Mutating a minibinder against dihydrofolate reductase

The binder covers a cleft in dihydrofolate reductase, with strands at its floor and helices and loops around its rim. This surface mixes aromatic and aliphatic side chains with acidic residues and exposed backbone.

Target sequence: MSKVVYYVAASVDNFIADAEGKVDWLHEFGSNVDYGYETFYATLGAVIMGSKTYMDIFGFGVGWVYPNVESVVMTHRDLPRFPDAERLSFTQGDIGAVIADLKTRTDKDIWIVGGGDLAAQAISAGVLDEIQLAVMPVVLGRGTPLFAAFDGHRSLTLTAHTVFPDGVLMLTYTLTR

Starting minibinder, 67 residues: GVPPAERRRLVRLLRERIADRLSRNGASAGAASLMWNYRFLERLVERQYRYVRAAVARFLRERARRQ

Backbone model:
Amino acid sequence: MSKVVYYVAASVDNFIADAEGKVDWLHEFGSNVDYGYETFYATLGAVIMGSKTYMDIFGFGVGWVYPNVESVVMTHRDLPRFPDAERLSFTQGDIGAVIADLKTRTDKDIWIVGGGDLAAQAISAGVLDEIQLAVMPVVLGRGTPLFAAFDGHRSLTLTAHTVFPDGVLMLTYTLTR
Amino acid sequence: GVPPAERRRLVRLLRERIADRLSRNGASAGAASLMWNYRFLERLVERQYRYVRAAVARFLRERARRQ
Repeated sequence: MSKVVYYVAASVDNFIADAEGKVDWLHEFGSNVDYGYETFYATLGAVIMGSKTYMDIFGFGVGWVYPNVESVVMTHRDLPRFPDAERLSFTQGDIGAVIADLKTRTDKDIWIVGGGDLAAQAISAGVLDEIQLAVMPVVLGRGTPLFAAFDGHRSLTLTAHTVFPDGVLMLTYTLTR
Repeated sequence: GVPPAERRRLVRLLRERIADRLSRNGASAGAASLMWNYRFLERLVERQYRYVRAAVARFLRERARRQ
């Protein structure tokens, strides 16, 4: 059964970007270390992202970065396209409907690339199954939260952990229903 | 393939470019994931060499103008 996964890095104090919206603090990590991304990516049949994430990727100017998966951008805007992106689509639908449709097209996992608003929407809709969180050994004090606000709380079960030599801690949590 | 020294150089400069661009535009969480996994960037350099080389060259020209 395909899982819906939020795979993301955050500071110890649960921010994905600093108070200025910057990610420069990530630069010191990952230069020599594989945090399991290739293994993770191989599990995917689809990715979902918001328009801001999409436009950042477009602005990098390096071409499409998610090969061989269904790719959905959730947006109400008309955005520029990658000519080489085989399975890239744009939708105004809600995340529950998008995920239900993707599950008819793949038995592999679905990655919510982000950000925290989309992840919170997935929690609220009851469709987020798993969080794969890289806890980076840094505190930011303020910034963009790992999750945007949502109502209530959700219990998690820790299913895996890895400690890396640079102090990064990779945690896998499943949402307890 | 891309020679190892050039690949390493491009990965380093690409990470700097991604960080610089995200800093100017306010980061998205999803896009930030690209810069913290160097093996992902190695594969991107190999797969999309023409695009990456052009992006890095543009970044270096822009940086030189700011000095």

All structures and binding effects here are computed, and however reasonable they look, none has been measured. Each mutant is compared with the parent sequence, the best design so far. Mutations are always in the binder, and the residues they contact are the target's.

1. L22I, S23L and L34S alter leucines that both touch target F60 and a serine hydrogen-bonded to target D24. The set is predicted to be strongly deleterious. No reliable pose emerges, perhaps because packing and a polar bond are disturbed together.

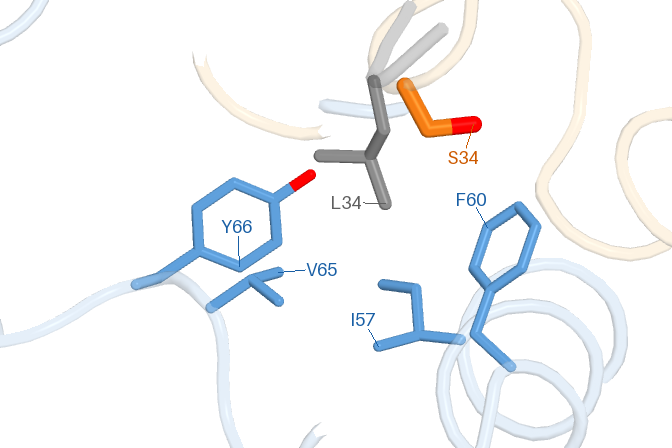
L34S near target F60, V65 and Y66, with the old side chain gray, the new one orange and target residues blue. In every panel, a dashed line is a polar contact in that particular model; the text follows the consensus of the predictions, so the two can differ.

2. A29S and W36Y change an alanine against target I16 and a tryptophan among target Y7, A9, L26, Y35 and A134. The modelled interface improves, and both mutations are kept. S29 hydrogen-bonds to D56, while Y36 retains some packing and bonds to the A9 backbone. Either new hydroxyl could explain the gain.

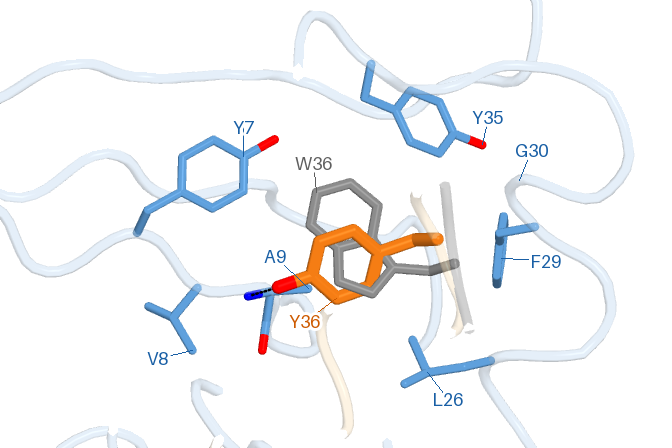
W36Y among target Y7, A9, L26 and Y35.

3. R39K and Q48N modify helix 3, where the arginine touches target D34 and the glutamine bonds to the backbone of target V62 and W64. Predicted to be beneficial, the pair joins the parent sequence. K39 adds contact with E38, and N48 preserves both bonds, possibly with less flexibility to lose on binding.

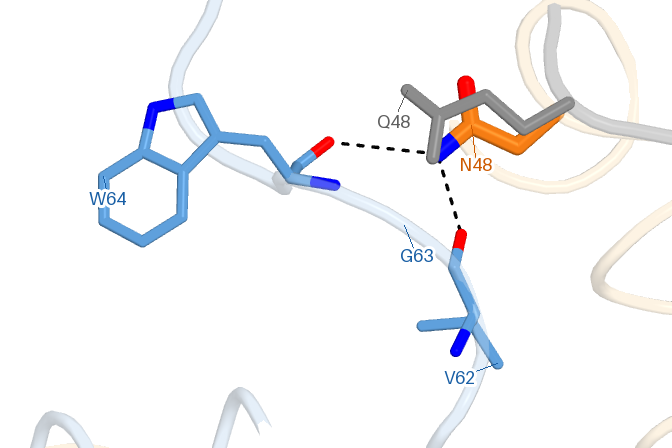
Q48N beside target V62, G63 and W64.

4. R15S and N37Y replace an arginine bonded to the backbone of target H27 and F29 and an asparagine against target Y37. The modelled interface deteriorates sharply, and the binder cannot be placed reliably. Serine probably cannot span the arginine's distance, and the added tyrosine may crowd the loop.

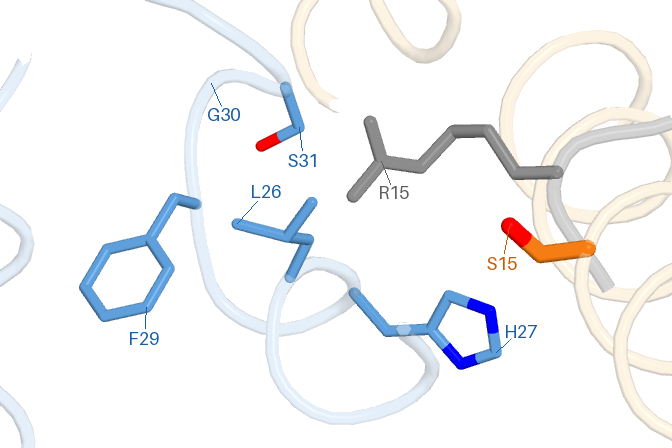
R15S near target H27 and F29.

5. A31S, Y38R and K39R affect contacts with target F60, G30/S31 and D34/E38, respectively. This mutant is predicted to be deleterious. The new serine grazes T53 and V113, and R39 forms a salt bridge with E38, but R38 loses G30. Lost packing may outweigh the charge pairing.

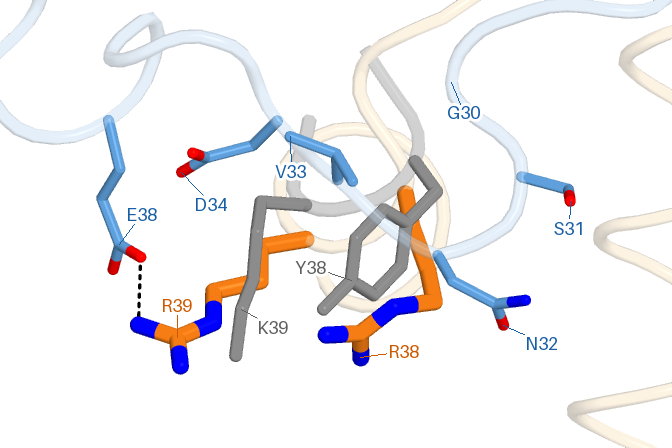
Y38R and K39R along target G30, S31, D34 and E38.

6. L22H and F40I exchange a leucine against target V23, D56 and F60 and a phenylalanine against target Y37 and V65. The prediction is strongly deleterious, with no dependable pose. Histidine may be too polar for this largely hydrophobic patch, though losing the phenyl ring could also matter.

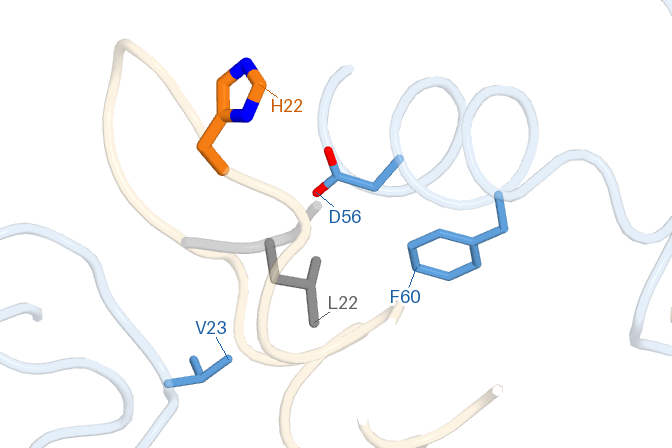
L22H, overlaid on the earlier pose, near target V23, D56 and F60.

7. G30F and Y38I replace a loop glycine that skims target T53 and V113 to G115, and the tyrosine on target G30 and S31. The modelled interface deteriorates. F30 reaches T53, I57 and Y66, but I38 keeps only S31, and binder L22 loses D56 and F60. Bulk in the loop may displace its neighbours.

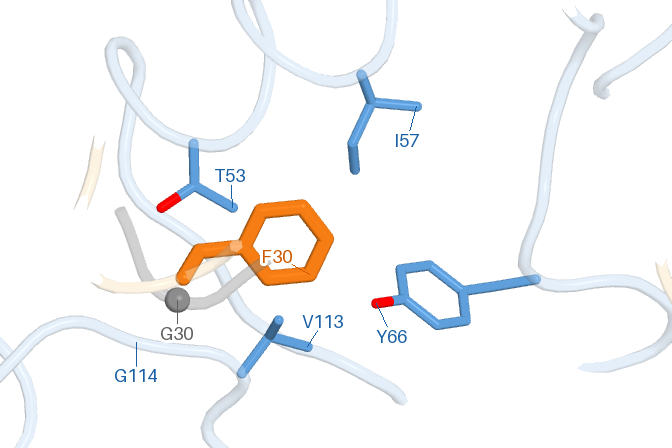
G30F among target T53, I57 and Y66.

8. F40M, R43Y and L44S change helix 3 residues that cover target Y37, V62 and V65 and form a salt bridge with target E38. Together they are predicted to be highly deleterious. M40 still packs, Y43 moves to P67, and S44 bonds to the V62 backbone, probably a poor trade for leucine's hydrophobic cover.

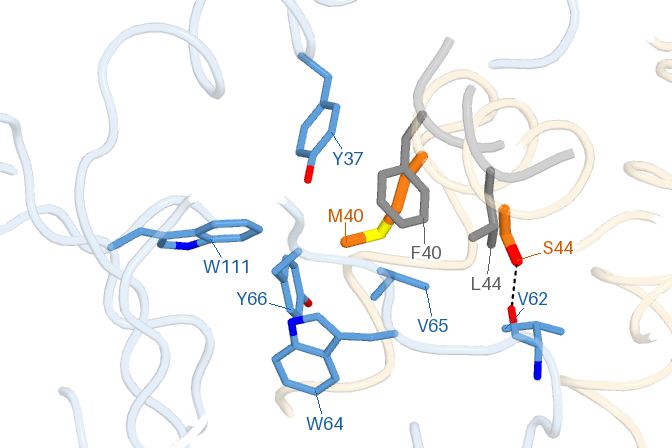
F40M and L44S near target Y37, V62 and V65.

9. N25A and V52I alter an asparagine brushing target K52 and D56 and a valine on target V62. The predicted effect is deleterious. Both replacements keep the same partners, so their contacts offer no explanation, although binder N48 loses its bond to W64.

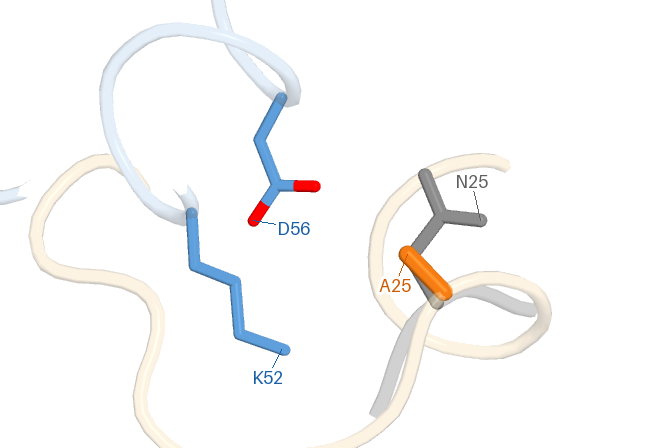
N25A beside target K52 and D56.

10. G26Q and S29Y enlarge two loop residues: the glycine lightly touches target G21 and K52, and the serine has no consistent partner in the current model. The modelled interface deteriorates markedly. Q26 only grazes D56, while Y29 meets I16, A17 and G115. The loop may accommodate large side chains poorly despite such contacts.

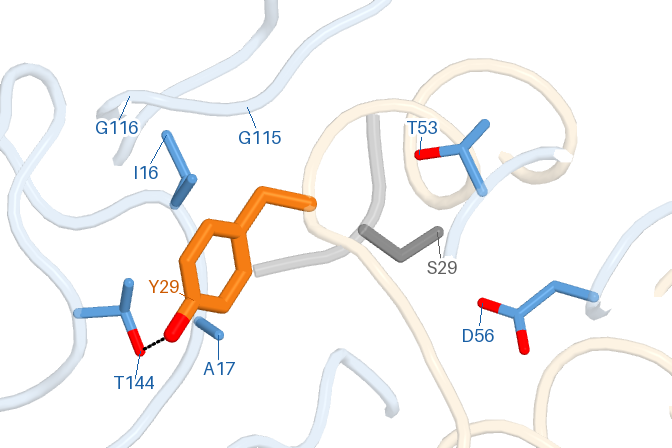
S29Y near target I16, A17 and G115.

11. S23R, F40V and L44I change the serine at target K22 and D24 and two hydrophobic residues over target Y37, V62 and V65. The combination is predicted to be deleterious. R23 forms a salt bridge with D24 and I44 keeps leucine's partners, but V40 misses V65, suggesting that valine is too small.

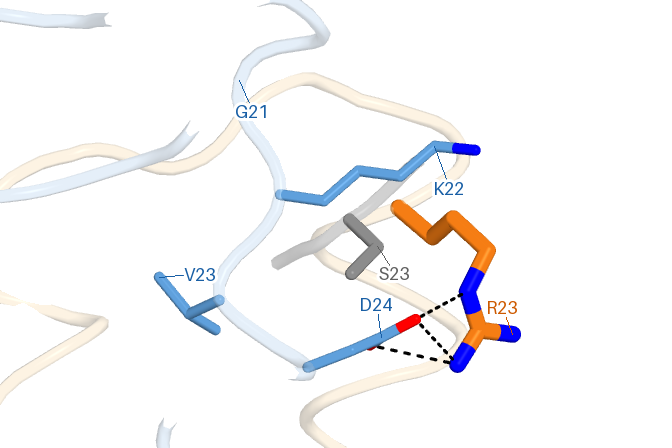
S23R beside target K22 and D24.

12. R21Y and S33F replace an arginine contacting target M55, G59 and F60 and a serine just reaching target W111. The modelled interface improves, making this the parent sequence. Y21 hydrogen-bonds to D56 and retains G59 and F60. F33 settles among Y7, V8, A9, L26, Y35 and A134, much where binder W36 sits in the starting design. Filling this hydrophobic pocket plausibly helps, though neither mutation is tested alone.

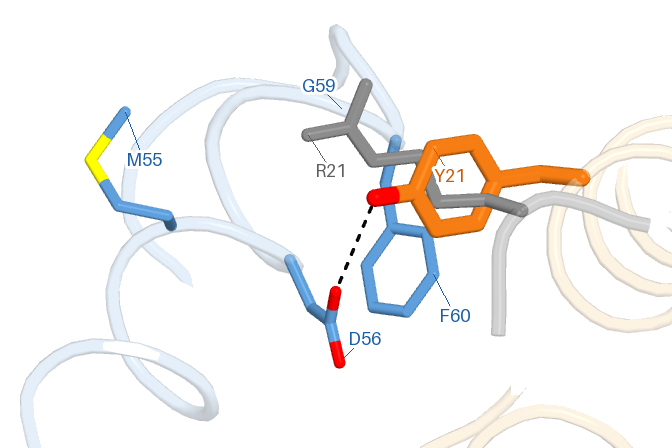
R21Y against target M55, D56, G59 and F60.

13. R47Y and N48I substitute two residues bonded to the target W64 backbone; the arginine also touches P67 and the asparagine also bonds to V62. A strongly deleterious effect is predicted. Y47 keeps P67 and bonds to the D84 backbone, but I48 scarcely reaches V62. Losing the bonds to this target loop is a likely cause.

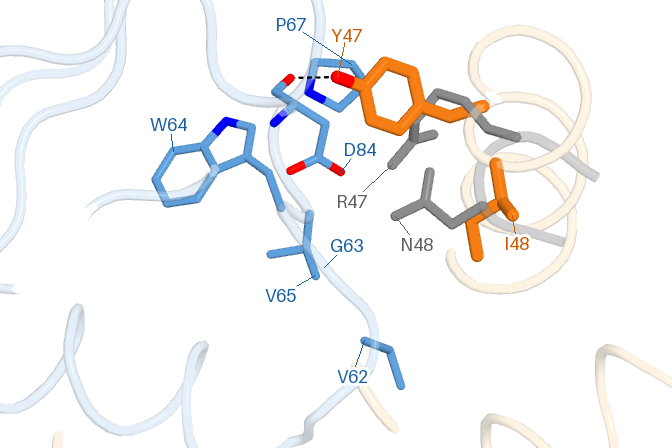
R47Y and N48I near target V62, W64, P67 and D84.

14. G30L and A55M replace the glycine, now bonded backbone to backbone with target A9, and an alanine skimming target F60 to V62. The modelled interface deteriorates severely. L30 contacts T53, I57, F60, Y66 and V113, and M55 meets V62, but the A9 bond disappears and the pose shifts, perhaps to make room for leucine.

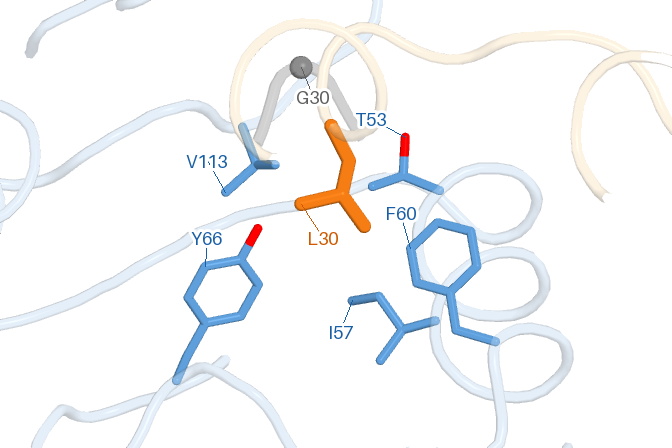
G30L near target T53, I57 and Y66, with the old binder overlaid on the new pose.

15. Y36N, R43L and A55E alter packing against target L26 and H27, the salt bridge to target E38 and a faint contact around target V62. The mutant is predicted to be neutral, so the parent sequence stays. N36 bonds to the L26 backbone, L43 meets Y37, and E55 touches G61 and V62, apparently balancing the losses.

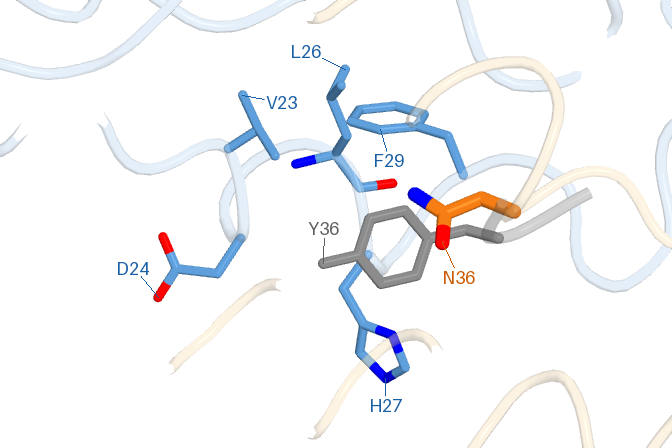
Y36N beside target L26 and H27.

16. G30D and R47W change the glycine bonded to target A9 and the arginine at target W64 and P67. They are predicted to be strongly deleterious. W47 retains both contacts, whereas D30 gives up A9 and lies against V113 to G115. Burying a charge there is probably costly.

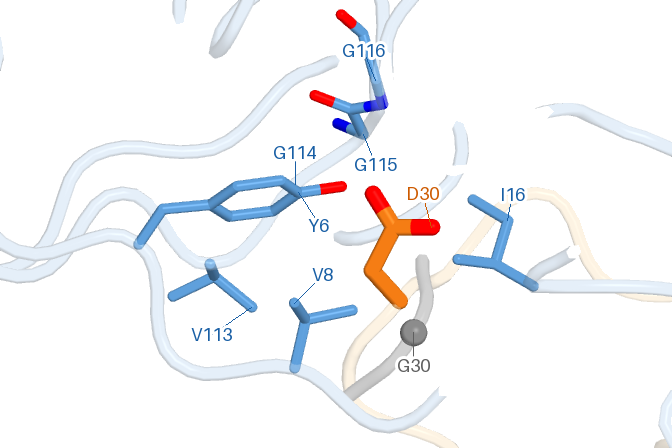
G30D near target V113, G114 and G115.

17. Y21W, L34I and N37S replace the tyrosine bonded to target D56, a leucine now on target Y7, Y37 and W111, and an asparagine bonded to the target V33 backbone. The modelled interface improves, and all three are kept. W21 covers D56, G59 and F60 without the hydrogen bond, I34 retains Y7 and Y37, and S37 keeps the V33 bond while adding D34. A broader ring or a better-fitting loop could be responsible.

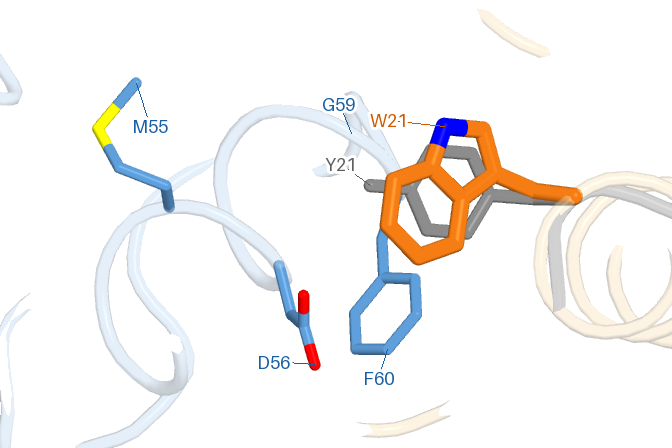
Y21W against target D56, G59 and F60.

Mutant 17 is the best design, with a confidently modelled interface and a large predicted improvement over the start. It carries R21W, A29S, S33F, L34I, W36Y, N37S, R39K and Q48N.

Final sequence: GVPPAERRRLVRLLRERIADWLSRNGASSGAAFIMYSYKFLERLVERNYRYVRAAVARFLRERARRQ

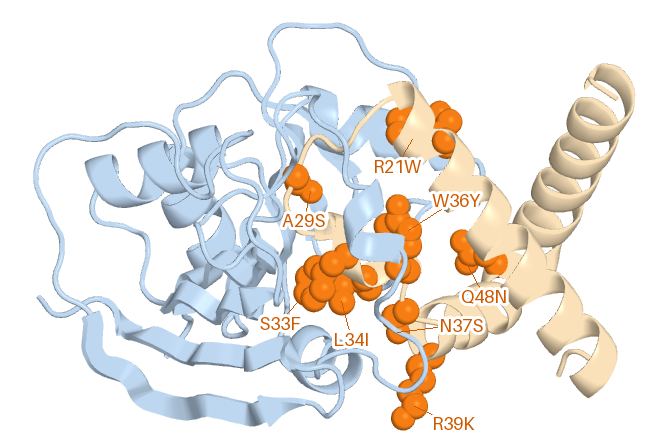
The final complex, with the target pale blue, the binder pale orange and side chains that differ from the start as orange spheres.

Because the mutations come in groups, preferences at single positions are inferences. Within the cleft, the predictions favor an aromatic at binder position 33 for the pocket around target Y7, L26 and Y35, with an aliphatic neighbour at 34. Along the rim, they favor an aromatic at 21 and leucine at 22 over target F60, tyrosine at 38 by target S31, phenylalanine at 40 on target Y37, and leucine at 44 on target V62.

They also favor polar side chains that reach target backbone: arginine at binder position 15, a small one at 37 and asparagine at 48. Positions 36, 43 and 55 appear more tolerant. The changes to avoid, on these predictions, are bulk at binder positions 29 and 30, charge at 30, and polar replacements for the rim's hydrophobic residues, even when they bring new contacts.